Shaping a minibinder around a loop phenylalanine

A phenylalanine sits on a loop between two strands of a TfoX/Sxy family protein from a Dehalococcoidia bacterium. Around it lie methionines, more aromatic rings, a second loop carrying a histidine, and several positive charges. This patch is the site for a helical minibinder of 74 residues. Every structure and binding verdict here comes from computation, and none from experiment.

The target sequence, possibly one domain of the protein: MPKARDDYADYIADKLSGLGDVWSRAMFGGYGIFHEGLMFALISDGVLYFKVDDSNREMYEKAGSSKFGHGISYWEVPTEVFEDTARLYEWADISIKIAKAKAKKKKK

The starting binder: MEELTEEQLREFFRVVFREGVEQARREGDHALAEILEGFDEADEVPMGQVLYESHYDDPEYRAEFERIAREVLA

Mutations are always in the binder. Each variant is built on the current lead, the best design so far, and compared with it.

What do I35T, E37G and P46G do together? In the binder's second helix, I35 rests on target F34 and E37 grazes target K106, while P46 in the third lies against target F68 and Y74. The variant comes out behind in the prediction. T35 keeps F34 and hydrogen-bonds to target R25, but G46 leaves Y74 and G37 has no lasting contact. Two flexible glycines may also loosen the helices.

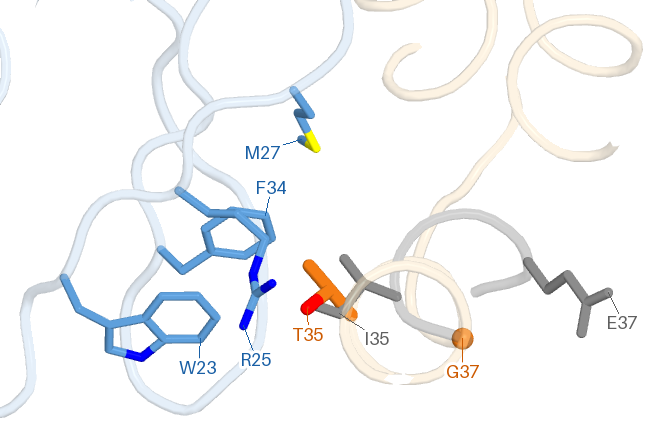
I35T and E37G near target R25 and F34, with old side chains gray, new ones orange and target residues blue. Each close-up shows one of several predicted models, with close polar atoms joined by dashes; the discussion ignores those that don't recur across predictions.

How about F17Q, L32F and V50T? F17, in the first helix, lies on target F28, the loop phenylalanine. L32 leans on target R25 and M27, and V50 touches target F28 and F68. The predicted loss is large, and the model finds no convincing bound arrangement. Two greasy neighbors of F28 become more polar at once, a plausible cause, though the bulkier F32 may contribute.

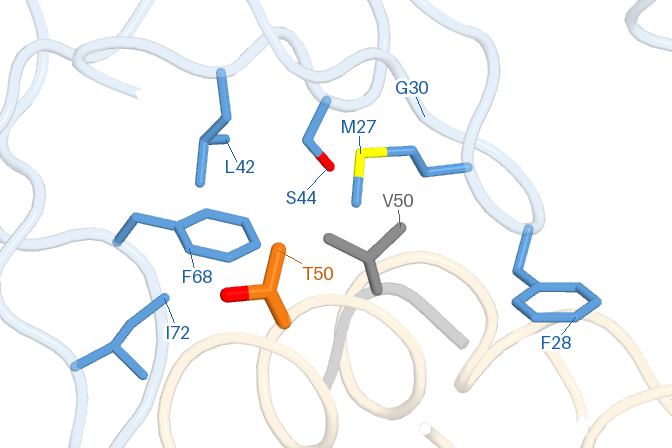
V50T among target M27, F28, L42 and F68.

Next, what of L32Q, D43L and P46S? Besides the packing of L32 and P46, this involves D43 in the third helix, which touches target M39, forms a salt bridge with K51 and hydrogen-bonds to Y74. The set is computed to be strongly unfavorable, again without a trustworthy placement. Leucine cannot make aspartate's polar bonds, and the other mutations put polar groups where hydrocarbon lay, so any of them could be responsible.

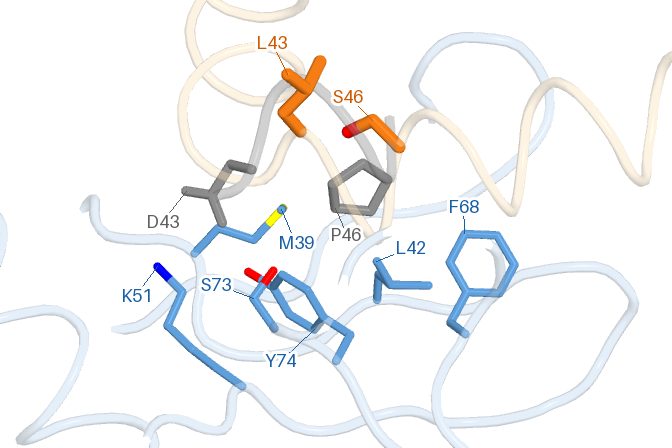
P46S and D43L near target K51, F68 and Y74, with the variant overlaid on the earlier design's pose.

Where do F17L and Q49E take the design? F17 is a partner of target F28, while Q49, in the third helix, lies along target F68 and G69 and hydrogen-bonds to the backbone of H70. The pair falls far behind in the prediction, with no reliable complex to inspect. Leucine is greasy but lacks a flat ring, which may matter beside F28, though this variant cannot separate the two mutations.

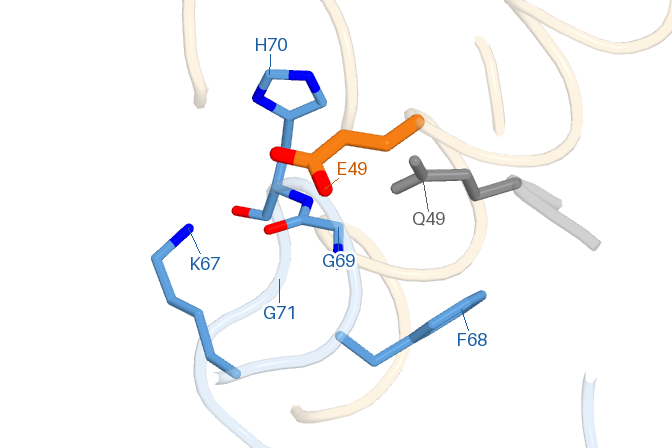
Q49E beside target F68, G69 and H70, with the variant overlaid on the earlier design's pose.

What follows from R10S, I35D and V50M? R10 reaches from the first helix to hydrogen-bond with the target's H70 backbone, I35 covers target F34, and V50 meets target F28 and F68. These mutations are expected to hurt badly. S10 hardly reaches H70, D35 takes over a salt bridge to target R25 from binder D29, and M50 keeps F28 but trades F68 for G30 and L42. Lost cover on F34 and F68 may be part of the cost.

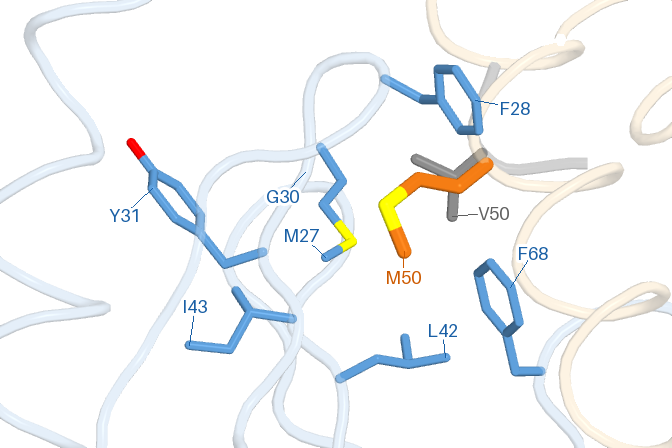
V50M among target F28, G30, L42 and F68.

And E2P, V45I and P46A? E2, near the binder's N-terminus, has no stable partner, V45 skims target G71, and P46 sits on target F68 and Y74. This variant comes out ahead in the prediction and becomes the current lead, with all three mutations retained. P2 and I45 add no real contact, and A46 keeps Y74. Nearby, binder D40 now pairs with target K51 and touches K102. Alanine suits a helix better than proline, glycine or serine, which may help, but the credit is shared.

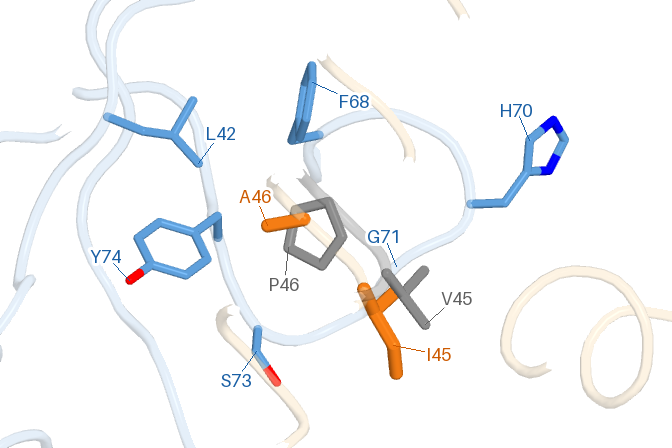
P46A and V45I near target F68, G71 and Y74.

Do A42D and E64R shift anything? A42, in the third helix, only brushes target K51, S73, Y74 and K102, and E64 in the fourth has no regular contact. The pair is predicted to be tolerated, with no clear gain, so the lead stands. D42 hydrogen-bonds to S73 and forms a salt bridge with K102, while R64 stays unengaged. The new bonds may only repay the cost of pulling charged groups away from water.

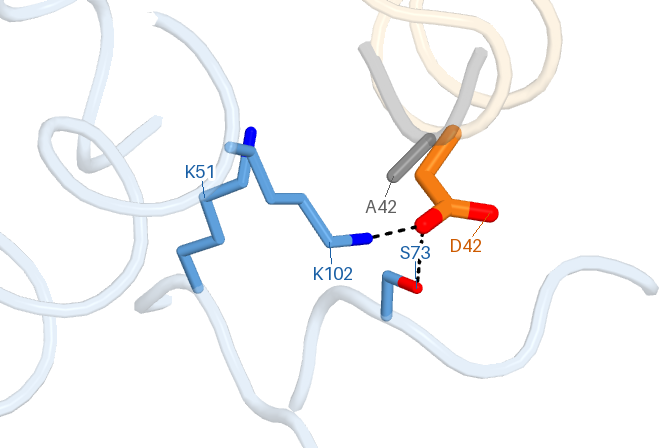
A42D beside target K51, S73 and K102.

What about L9S with S54I? L9, in the first helix, presses on target H70. In the current lead, S54 of the third helix touches target G29 and hydrogen-bonds to its backbone. The result is a predicted loss. Both new residues keep their neighbors, but isoleucine has no hydroxyl for the hydrogen bond, and serine probably covers less of the histidine ring.

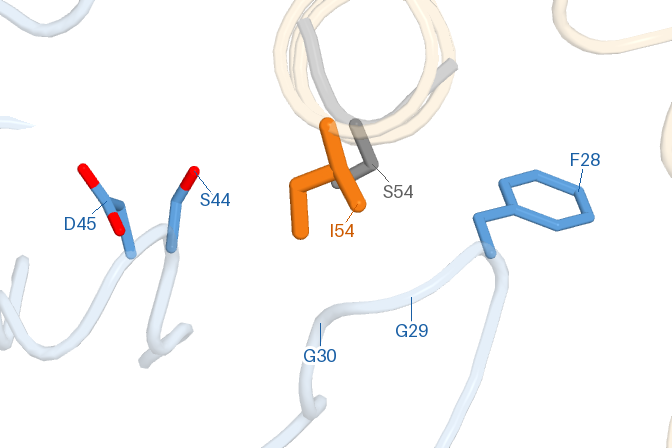
S54I beside target F28, G29 and G30.

How does the second helix respond to L32H and L36F? L32 lies against target R25 and M27, and L36 against target F28. The swap is computed to be unfavorable. F36 reaches both M27 and F28, but H32 keeps only R25, and binder D29 loses its salt bridge there. A ring or polar group at 32 may fit this spot less well than leucine.

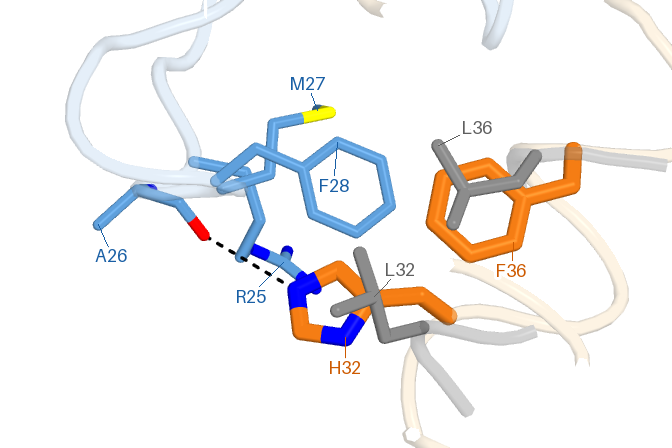
L32H and L36F along target R25, M27 and F28.

What happens with F17E, L36V and M47Y? All three original residues touch target F28, and M47, in the third helix, also meets target M27, M39 and L42. The combination is predicted to be severely damaging. Y47 finds hydrogen bonds to the target backbone at Y31 and G32, but E17 and V36 lose F28, as does binder V50. Binder V21 and L32 move in on the ring, apparently without making up for its usual partners.

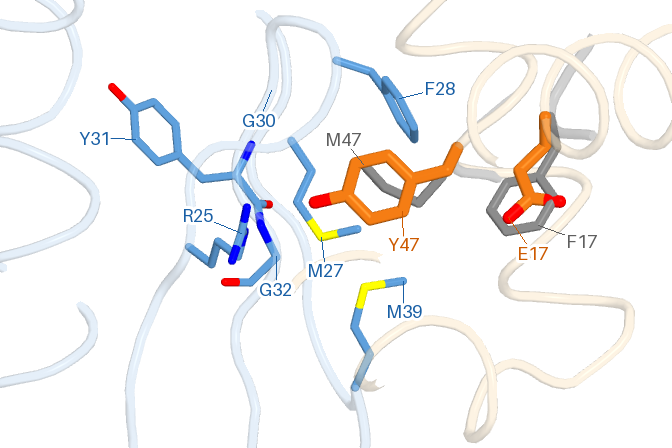
M47Y and F17E around target M27, F28, Y31 and G32.

Do D29E and L51F make a difference? D29, on a binder loop, has the salt bridge to target R25, and L51 in the third helix flanks target F28. The prediction is essentially level, and the lead is unchanged. F51 still meets F28, while E29 scarcely touches R25. Unless opposing effects cancel, that salt bridge seems to contribute little, and position 51 has room for a ring.

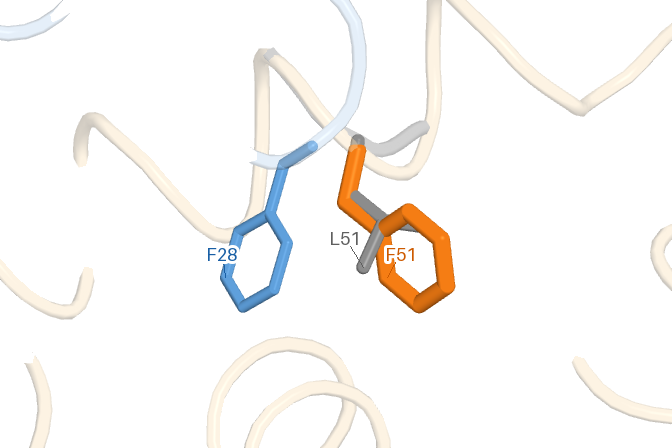
L51F next to target F28.

What comes of D29Y, F39W and A42M? D29 pairs with target R25, and A42 makes only glancing contacts. F39, on the loop after the second helix, nestles among target M27, F34 and M39, its backbone hydrogen-bonded to K106. A large predicted loss follows. Y29 has no lasting partner, M42 lies on target G71 and S73, and W39 keeps its greasy neighbors but loses the K106 bond. Tryptophan's bulk may displace the loop, since binder E37 and D40 also let go of target K106 and K102.

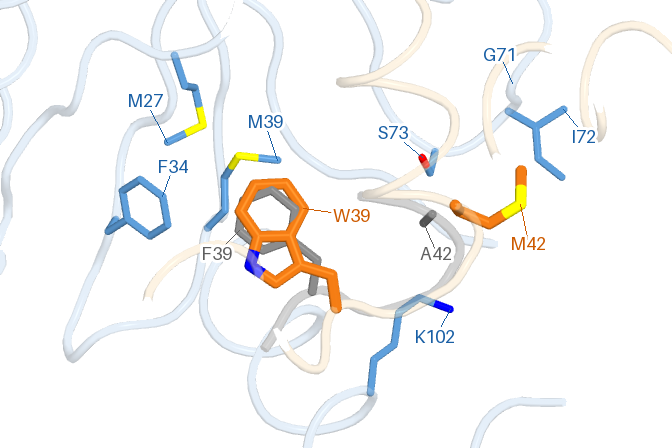
F39W and A42M near target M27, F34, M39 and S73.

How do Q49E and E53L fare? Q49 runs along target F68 and G69 to the H70 backbone, and E53, a helical turn later, barely reaches target S44 and F68. The pair is predicted to be advantageous, and both mutations enter the current lead. E49 keeps glutamine's contacts and adds packing and a hydrogen bond with H70 itself, while L53 settles on F68. Glutamate is a good acceptor for histidine, and leucine suits an aromatic face. In hindsight, F17L looks the likelier culprit in the earlier variant containing Q49E.

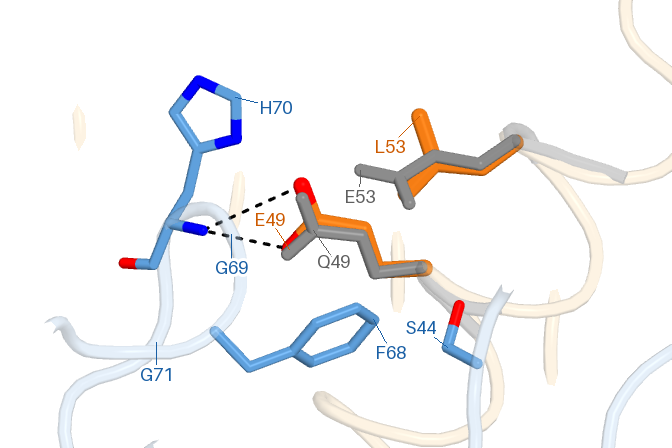
Q49E and E53L along target F68, G69 and H70.

What is the effect of L9F and F13N? Both original residues rest on target H70 from the first helix. The variant is a predicted gain and takes over as the current lead, carrying both mutations. F9 stays on H70, while N13 hardly touches it. Binder R10 now lies against target H70 and G71, and binder E6 forms a salt bridge with target K67. Moving the aromatic ring one turn along may seat the helix better.

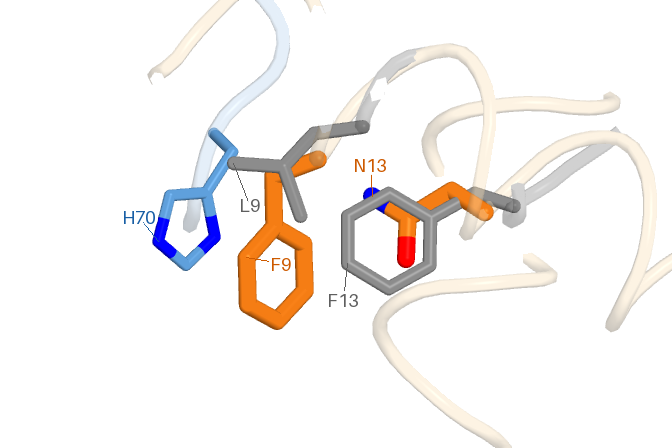
L9F and F13N beside target H70.

Where do F9T and G20F lead? F9 covers target H70, and G20, farther along the first helix, only skims target F28. The variant comes out far behind in the prediction. T9 still touches H70 and F20 meets F28, but the E6 salt bridge to target K67 disappears and binder L32 leaves target M27. Threonine may be too small for H70, or the added ring may crowd the residues around F28.

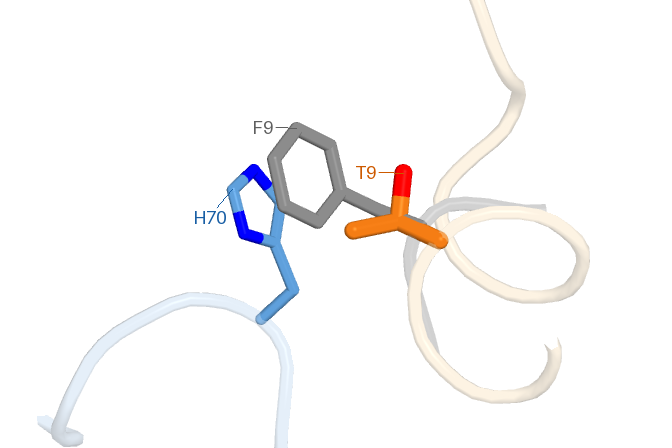
F9T beside target H70.

What do F17M and L53A bring? F17 lies on target F28, and L53 on target F68. Together they are expected to hurt a great deal. M17 maintains contact with F28, but A53 is too short to hold F68. Losing that cover, along with the ring-to-ring contact at 17, is a reasonable explanation.

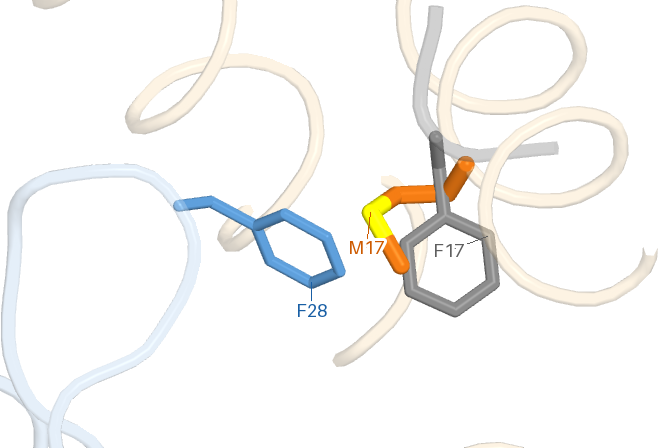
F17M next to target F28.

The best design overall is the lead that acquired L9F and F13N, and it also carries E2P, V45I, P46A, Q49E and E53L. It comes out far ahead of the start in the prediction, with a confidently modelled interface.

Its sequence: MPELTEEQFREFNRVVFREGVEQARREGDHALAEILEGFDEADEIAMGEVLYLSHYDDPEYRAEFERIAREVLA

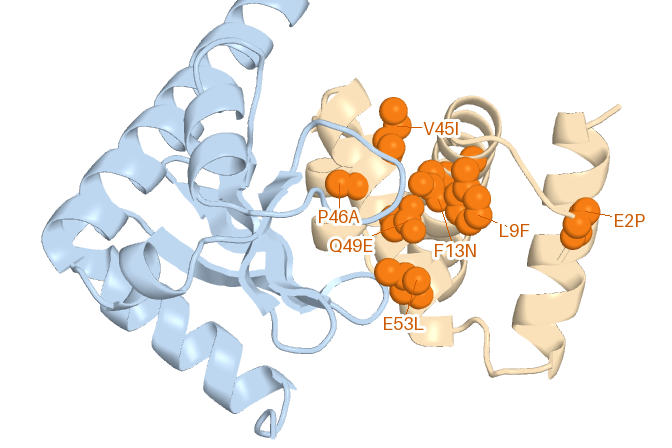
The final complex, with the target pale blue, the binder pale orange and side chains that differ from the start as orange spheres.

The predictions favor a hydrophobic collar around target F28, formed by binder F17, L36, M47, V50 and L51. Every variant replacing F17 suffers a large predicted loss, although none changes it alone. Beside the collar, binder L32, I35 and F39 cover the target's M27 and F34 patch. The target's histidine loop appears to prefer an aromatic at binder position 9 and glutamate at 49 against H70, with leucine at 53 on F68. A small, helix-friendly alanine at 46 suits target Y74.

Among polar contacts, the favored design keeps binder D40 and D43 paired with target K51, and R10 and S54 bonded to the target backbone. Extra polar bonds from binder position 42 bring no clear predicted benefit. The predictions argue against polar or shortened side chains on the greasy contacts, glycines added to helices, and, more tentatively, extra bulk at binder positions 20, 32, 39, 47 and 50.